# Fitting a minibinder to a Streptomyces recombinase domain

Let us begin with the surface our binder covers: a mostly helical patch where leucines and aromatic rings lie among charged side chains. It belongs to our target, a Tyr recombinase domain-containing protein from Streptomyces.

Here is the target: MSQVNALLAHMLFSGRPLAENQIAALWRLDFSLREKTFWKMLYESAARADEVLCLNVEDLYPQDKRGKITAKGGATEWIHWQSGTAQLLPRLIARRTRGPLFLTDRKAPAGTATLDVCEETSRARLFYRRGEEIFEESTRLLANPLARPEDVEDLAG

And here is the starting binder, three helices in 65 residues: MSALEEFLALLEGKNKEAVNKFFLRLHERMRRRREEERRNGPSPASEAEAEEDEAVRELFMALVQ

This is the structural model for those sequences.
């Protein structure tokens, strides 16, 4: 709370007074454990979002605050984070031992690649597509430039 | 529209998916700017925009707590 108040004071000093409804909206933000961990990891590592989403549980070295990914072409790359992510990771992983670190809330559609499915939960790797295409794709498809949309089952709401 | 104005408008709309997309775009824009500065040296042309991007990201991170 004090950190948020300090940041708001900084923004007001920059000549940007906030209306009461905007301040109230800031306090109503609610982030899930997955969201908190994802955003903290992006911030702390400065990695690309698609790199963070490629992490697997079995490739994490939590005591060293780093995780291994295999880059295009087979090279090993490392994602390094800091204490903010490290504090949340055990809760995010829970009892899982392998599979994508960041999972969707729903079971994987038929045809999802085995490497993109958590065997323990049947949930798929979380993907984000860049730009406006995410809003043009319904919740019926995972937004991923590497995914094939054929055979993806509709996610009934 | 500045980054701050866009962020605040999205908050008032209560569209969390749009807020998430906004921060993915903001994050990537800041990464590309830093990479460009590494290759081509600092550019004062967008200094005010870069400063506002940093402030908005810091506000978001404080809220993520």
């Amino acid at each position: 709370m004090s950190q948020v108040n300090a940041l708001l004071a900084h923004m007001l000093f920059s000549g940007r007074p906030l209306a009461e409804n905007q301040i109230a909206a800031l306090w109503r933000l609610d982030f899930s454990l997955r969201e908190k961990t994802f955003w903290k990891m992006l911030y702390e590592s400065a990695a690309r979002a698609d790199e963070v989403l490629c992490l697997n549980v079995e490739d994490l070295y939590p005591q060293d605050k780093r995780g291994k990914i295999t880059a295009k072409g087979g090279a090993t790359e490392w994602i390094h984070w800091q204490s903010g992510t490290a504090q949340l990771l055990p809760r995010l992983i829970a009892r899982r031992t392998r599979g994508p670190l960041f999972l969707t809330d729903r079971k994987a559609p038929a045809g999802t690649a085995t490497l993109d499915v958590c065997e323990e939960t049947s949930r798929a790797r979380l993907f984000y597509r860049r730009g406006e295409e995410i809003f043009e794709e319904s919740t019926r498809l995972l937004a991923n430039p590497l995914a094939r949309p054929e055979d993806v089952e509709d996610l009934a709401g | 529209m500045s980054a701050l104005e866009e962020f605040l408008a999205l908050l008032e709309g209560k569209n969390k998916e749009a807020v998430n997309k906004f921060f993915l775009r903001l994050h990537e824009r800041m990464r590309r700017r830093r990479e460009e500065e590494r290759r081509n040296g600092p550019s004062p042309a967008s200094e005010a925009e870069a400063e506002e991007d940093e402030a908005v990201r810091e506000l978001f991170m404080a809220l993520v707590q």

The structures and binding effects we discuss are computed predictions, plausible guesses rather than measurements. Each trial mutates the best design so far, and residues belong to the binder unless I assign them to the target.

## 1. p.Asn20Lys and p.Glu58Gln

Asn20, in helix 2, rests on target Trp39, while Glu58, in helix 3, hydrogen-bonds to target Tyr43. The prediction for this pair: a far worse binder.

Lys20 gains a salt bridge to target Glu35, but the binder shifts and Gln58 leaves target Tyr43 for target Leu7. That loss may outweigh the bridge, though either mutation could be responsible.

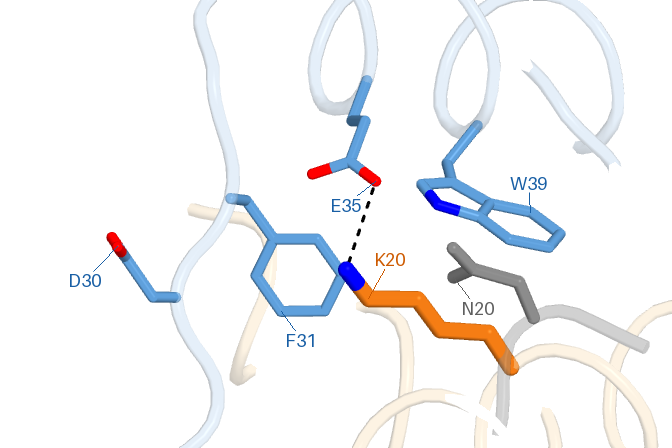
Here is p.Asn20Lys, old side chain gray and new orange, with target Phe31, Glu35 and Trp39 in blue. Here and below, any dashes link polar atoms that lie close in one sampled model; the text follows the consensus of the predictions, so the two can differ.

## 2. p.Ala62Val

Ala62, in helix 3, grazes target Val4. Under this mutation, predicted affinity hardly moves.

Valine makes fuller contact there, but elsewhere a salt bridge forms and a hydrogen bond disappears, so the changes may cancel.

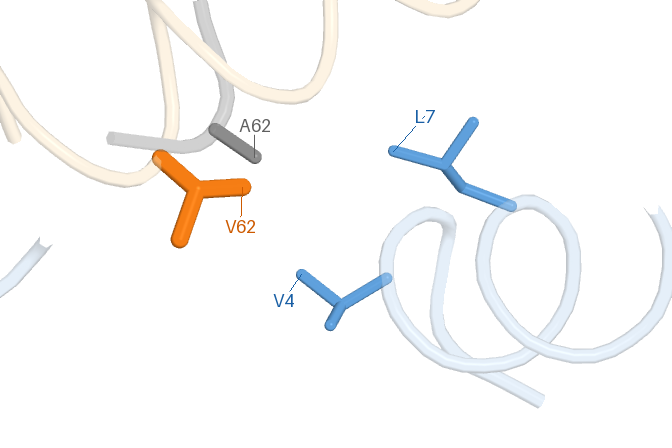
We see p.Ala62Val with target Val4 and Leu7.

## 3. p.Lys21Arg and p.Ala62Gln

Lys21, in helix 2, hydrogen-bonds to the backbone of target Gly131, and Ala62 skims target Val4. What the pair produces in the model is essentially unaltered binding.

Neither new side chain keeps a steady contact, suggesting that the old contacts matter little.

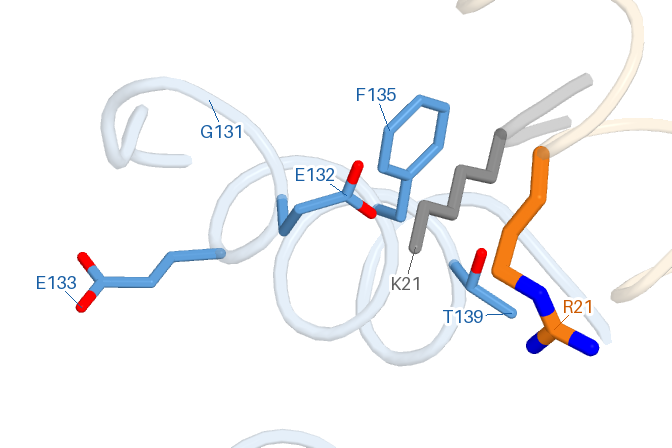
This is p.Lys21Arg with target Gly131, Glu132 and Phe135.

## 4. p.Arg57Ile

Arg57, in helix 3, lies against target Tyr43. The predicted effect on target engagement: reduced relative to the best design so far.

Isoleucine still meets the ring, but the binder moves and Glu58 loses its hold on that tyrosine. A short, branched side chain may support this arrangement less well than flexible arginine.

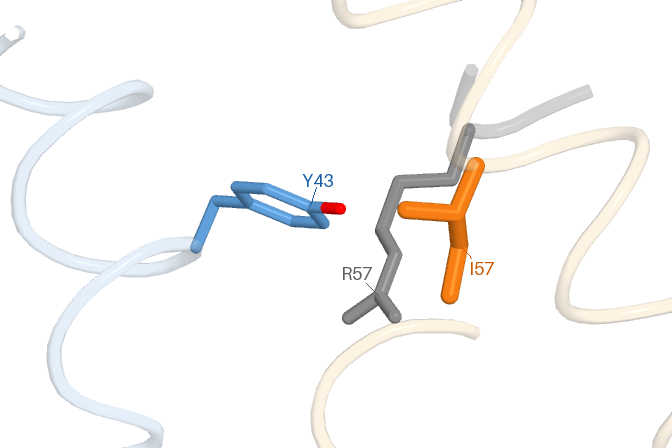
Here p.Arg57Ile appears with target Tyr43.

## 5. p.Leu59Arg and p.Phe60Ser

In helix 3, Leu59 touches target Leu26, and Phe60 meets target Phe31 and Trp39. For this variant, binding is expected to deteriorate sharply.

The model cannot place the binder reliably. Adding a charge and removing a ring probably spoils the hydrophobic face, though we cannot separate the two effects.

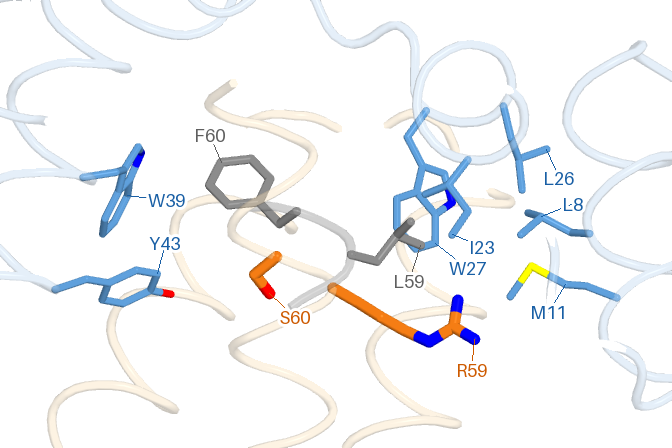
We see p.Leu59Arg and p.Phe60Ser with target Leu26, Trp39 and Tyr43.

## 6. p.Ala18Pro

Ala18, early in helix 2, has no lasting target contact. The computed verdict: a better binder, which we carry forward.

Proline only brushes target Leu142, Ala143 and Asn144. The binder resettles, however, and the backbones of Phe23 and His27 hydrogen-bond to target Tyr43. Proline restricts the backbone, so its benefit may be indirect.

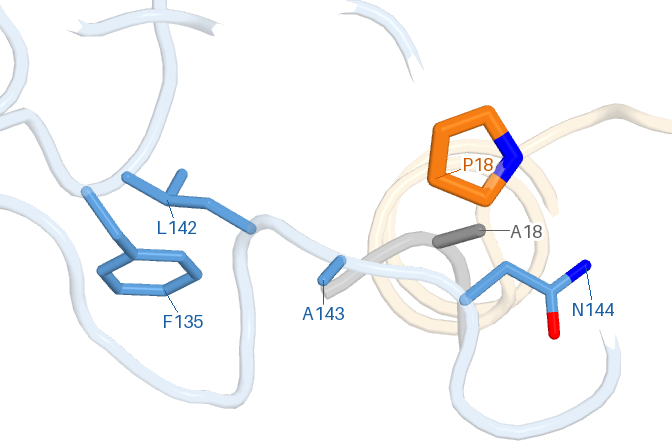
This is p.Ala18Pro with target Leu142, Ala143 and Asn144.

## 7. p.Glu12Phe and p.Arg31Glu

Glu12, in helix 1, hydrogen-bonds to target Gln22. Arg31, in helix 2, bonds to the backbone of target Ala46, beside target Arg48. Under these mutations, predicted affinity moves steeply downward.

No trustworthy pose emerges. Glutamate looks attractive beside a target arginine, but it cannot donate a hydrogen bond to a backbone carbonyl. The phenylalanine may also contribute.

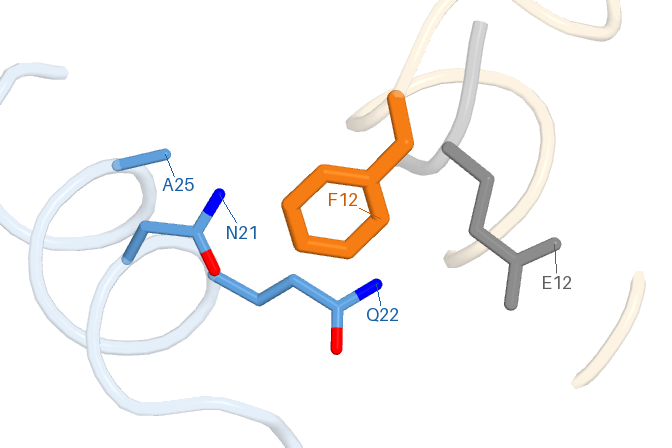
Here is p.Glu12Phe with target Asn21, Gln22 and Ala25.

## 8. p.Pro18Ala and p.Phe23Leu

Pro18 lightly touches the target around Ala143, and Phe23, in helix 2, leans on target Trp39. What these mutations produce is much the same predicted binding, so we keep Pro18 and Phe23.

Leucine preserves the tryptophan contact. Giving up proline has no apparent net cost, perhaps because leucine compensates.

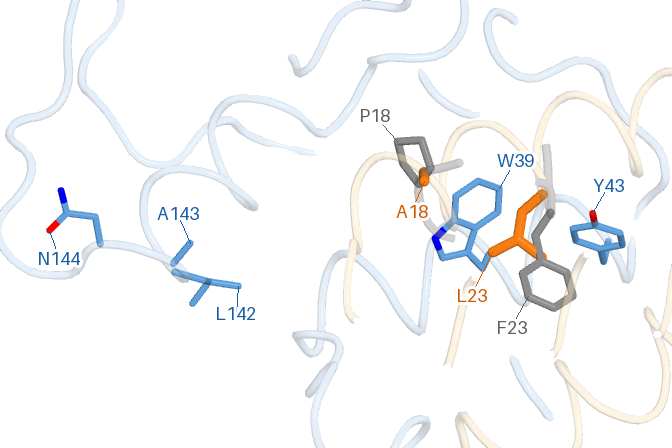
We see p.Phe23Leu and p.Pro18Ala with target Trp39, Tyr43 and Ala143.

## 9. p.Glu52Gln and p.Gln65Lys

Glu52, in helix 3, forms a salt bridge with target Arg16, and the backbone of terminal Gln65 bonds to target Lys36. The modelled effect on engagement: reduced.

Gln52 loses the bridge, while Lys65 hovers by target Lys36 and Lys40. Lost attraction, added repulsion or both could explain this.

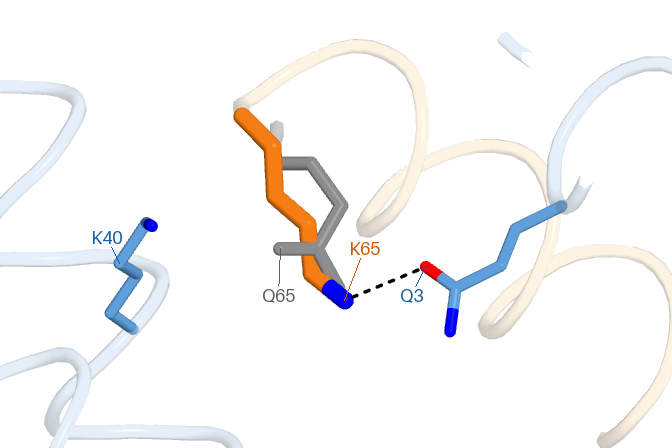
This is p.Gln65Lys with target Gln3 and Lys40.

## 10. p.Glu6Gln and p.Lys21Arg

Neither Glu6, in helix 1, nor Lys21 now holds a steady target contact. For this variant, binding is predicted to improve, and we keep both mutations.

The new side chains also lack steady partners, so their contacts offer no explanation. The binder does shift, bringing Leu8 onto target Leu18, and Leu11 and Lys16 onto target Leu29.

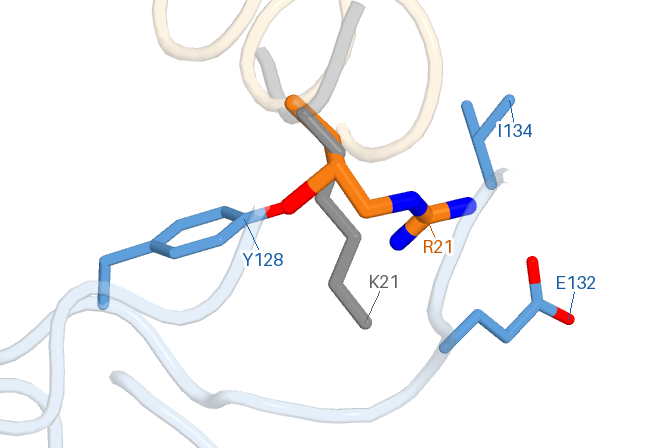
Here is p.Lys21Arg with target Tyr128, Glu132 and Ile134.

## 11. p.Glu17Gln and p.Leu59Pro

Glu17, in helix 2, has no regular target partner, and Leu59 now sits against target Met11. The prediction: a worse binder.

Gln17 grazes target Glu136 and Arg140, and Pro59 meets target Leu7. Proline lacks a backbone amide hydrogen, so this deep in a helix it is the likelier culprit.

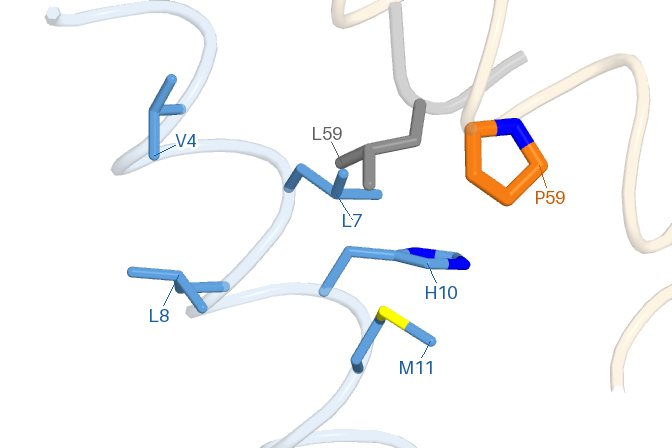
We see p.Leu59Pro with target Leu7, Leu8 and Met11.

## 12. p.Leu59Phe

We start again from Leu59 on target Met11. Under this mutation, computed affinity moves downward.

Phenylalanine reaches target Leu8 and Leu26 instead, and the binder repositions. Both side chains are hydrophobic, so shape seems to matter here.

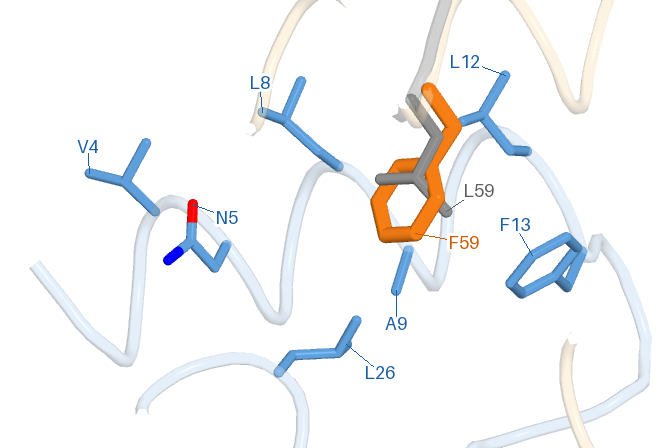
This is p.Leu59Phe with target Val4, Leu8 and Leu26.

## 13. p.Asn20Thr and p.Val64Ile

Asn20 touches target Trp39, while Val64, ending helix 3, nestles among target Phe31, Lys36 and Trp39. What the pair produces is much weaker predicted binding.

Both replacements keep the tryptophan contact in a shifted pose. Thr20 adds target Leu155, and Ile64 loses target Lys36. Crowding is possible, but these modest changes hardly explain so large a drop.

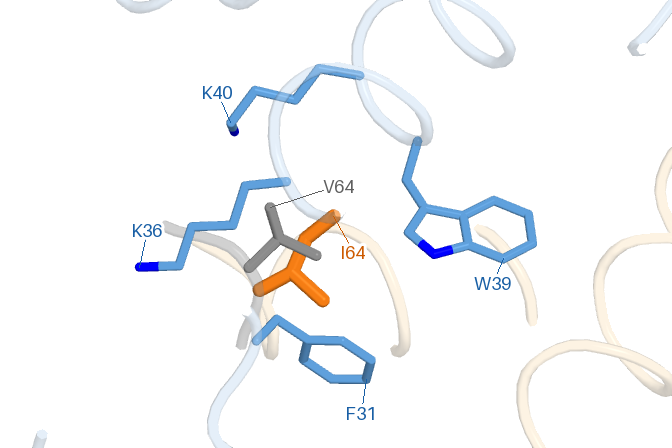
Here is p.Val64Ile with target Phe31, Lys36, Trp39 and Lys40.

## 14. p.Arg34Glu

Arg34, in helix 2, just reaches target Ala46. The expected effect on engagement: comparable to the best design so far, which we retain.

Glutamate finds no steady partner. This position probably lies too far out for its charge to matter much.

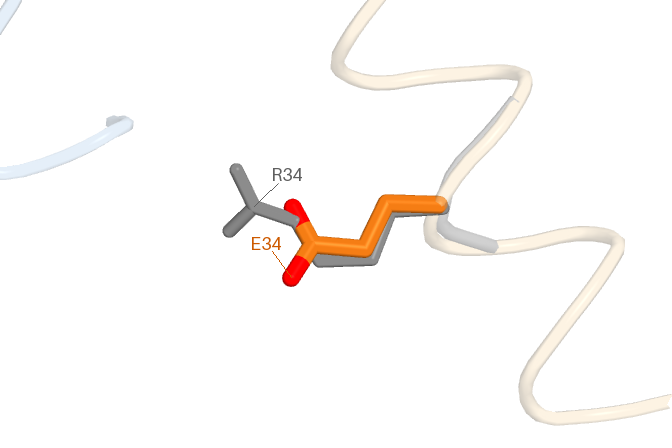
We see p.Arg34Glu, the old binder overlaid on the new pose, with no target residue near enough to draw.

## 15. p.Ala55Val and p.Leu63Glu

In helix 3, Ala55 makes no stable target contact, and Leu63 lies against target Val4 and Leu26. For this variant, modelled binding deteriorates greatly.

Val55 gains no contact, while Glu63 sits against target Leu26 and Leu29. Placing a carboxylate among leucines is probably the main cost.

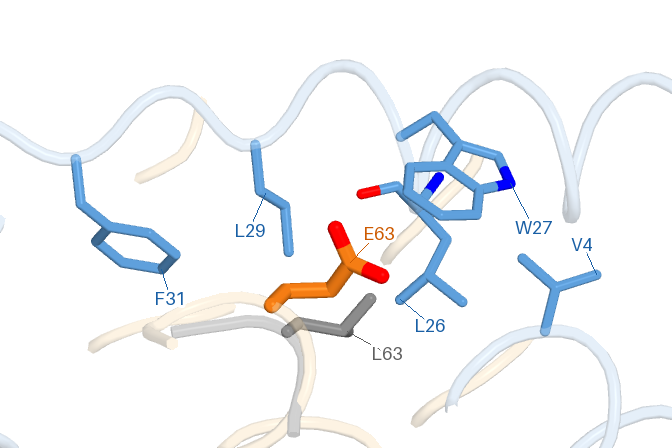
This is p.Leu63Glu with target Val4, Leu26 and Leu29.

## 16. p.Glu12Arg and p.Ala55Leu

Glu12 now only skims target Asn21 and Gln22, and Ala55 still lacks a partner. The computed result: a better binder, and both mutations go forward.

Arg12 makes no steady contact, but Leu55 reaches target Met11. As the pose adjusts, Phe7 gains target Leu29 and Leu11 gains target Ala25. Leucine may span a gap that alanine and valine cannot, although it is never tested alone.

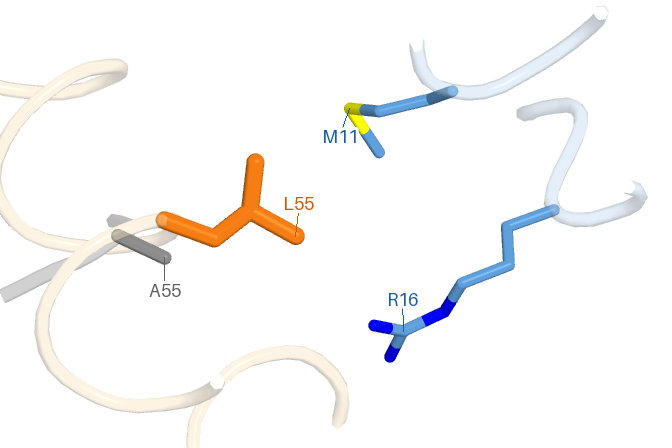
Here is p.Ala55Leu with target Met11 and Arg16.

## 17. p.Arg12Phe and p.Lys16Glu

Arg12 has no settled target partner. Lys16, in helix 2, forms a salt bridge with target Glu35 and bonds to the backbone of target Asp30. Under these mutations, predicted affinity falls a long way.

Phe12 settles on target Leu18 and Gln22, but Glu16 loses the lysine's contacts. Charge repulsion is a likely cause, though phenylalanine at position 12 also accompanies the drop in trial 7.

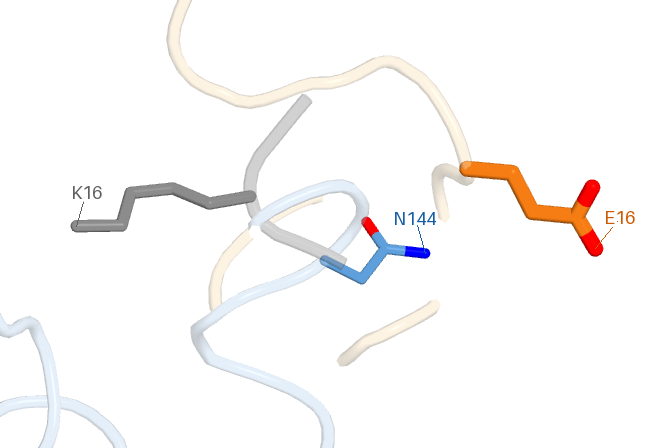
We see p.Lys16Glu with target Asn144, the old binder overlaid on the new pose.

## 18. p.Ala62Ile

Ala62 now fits against target Gln3 and Val4. What this mutation produces, in the model, is weaker binding.

Isoleucine touches target Gln3 and Leu7, while Leu63 loses target Val4 and Glu58 loses its hydrogen bond to target Tyr43. Valine and glutamine are tolerated here in the starting design, so the present pose may leave less room.

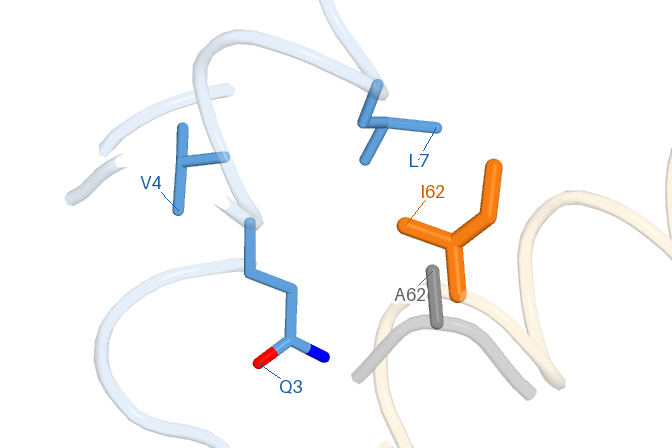
This is p.Ala62Ile with target Gln3, Val4 and Leu7.

## 19. p.Phe7Tyr and p.Glu28Asp

Phe7, in helix 1, covers target Leu26 and Leu29, and Glu28, in helix 2, brushes target Arg48. The predicted effect on engagement: greatly reduced.

Tyr7 keeps only target Leu26, Asp28 has no steady contact, and Glu58 loses its hydrogen bond as the binder moves. The added hydroxyl may suit the leucines poorly, but the shorter acid could share the blame.

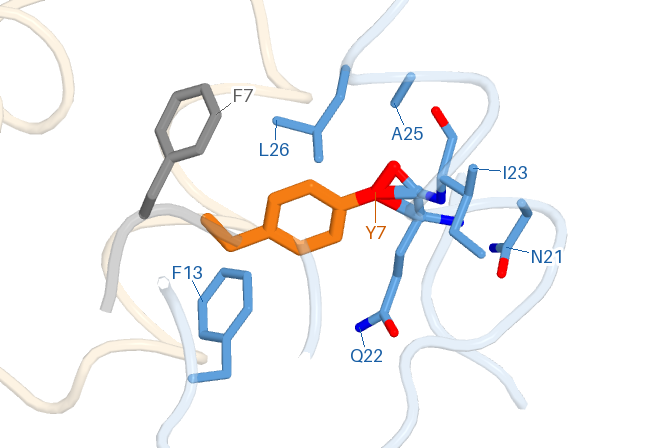
Here is p.Phe7Tyr with target Gln22, Ala25 and Leu26, the old binder overlaid on the new pose.

## What this target wants

The overall best design comes from trial 16 and carries p.Glu6Gln, p.Glu12Arg, p.Ala18Pro, p.Lys21Arg and p.Ala55Leu. It is predicted to bind far better than the start, with a confidently modelled interface.

Here is its sequence: MSALEQFLALLRGKNKEPVNRFFLRLHERMRRRREEERRNGPSPASEAEAEEDELVRELFMALVQ

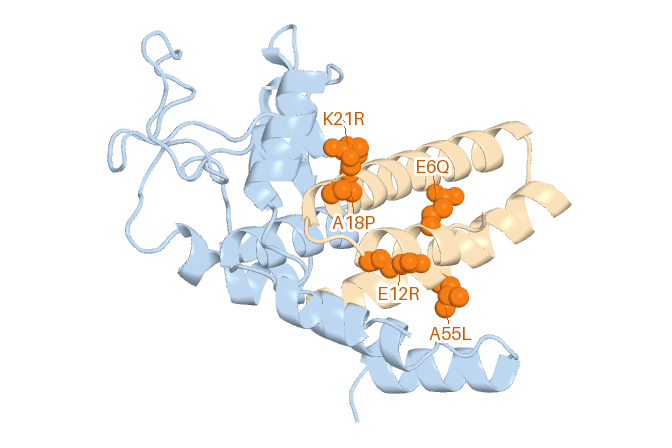
The whole final complex shows the target in pale blue, the binder in pale orange, and side chains that differ from the start as orange spheres.

The predictions favor a hydrophobic center with closely matched shapes. Phe7, Leu11, Leu59 and Leu63 gather around target Leu26, while Phe23, Leu24, Phe60, Met61 and Val64 surround target Trp39, alongside Asn20. Leu55 extends this surface to target Met11, and a small alanine suits position 62 in the final pose.

Around that center, they favor keeping specific polar partners: Lys16 for target Glu35, Glu52 for target Arg16, Arg57 and Glu58 for target Tyr43, and Arg31 for the backbone of target Ala46. Positions with little direct contact, such as 18, can also help, perhaps by changing how the helices sit.

Much of our evidence comes from paired mutations, so individual assignments are tentative. With that caution, the predictions argue against adding charges or hydroxyls to the hydrophobic face, putting proline inside helix 3, enlarging side chains that already fit, and removing or reversing the charges that pair with the target.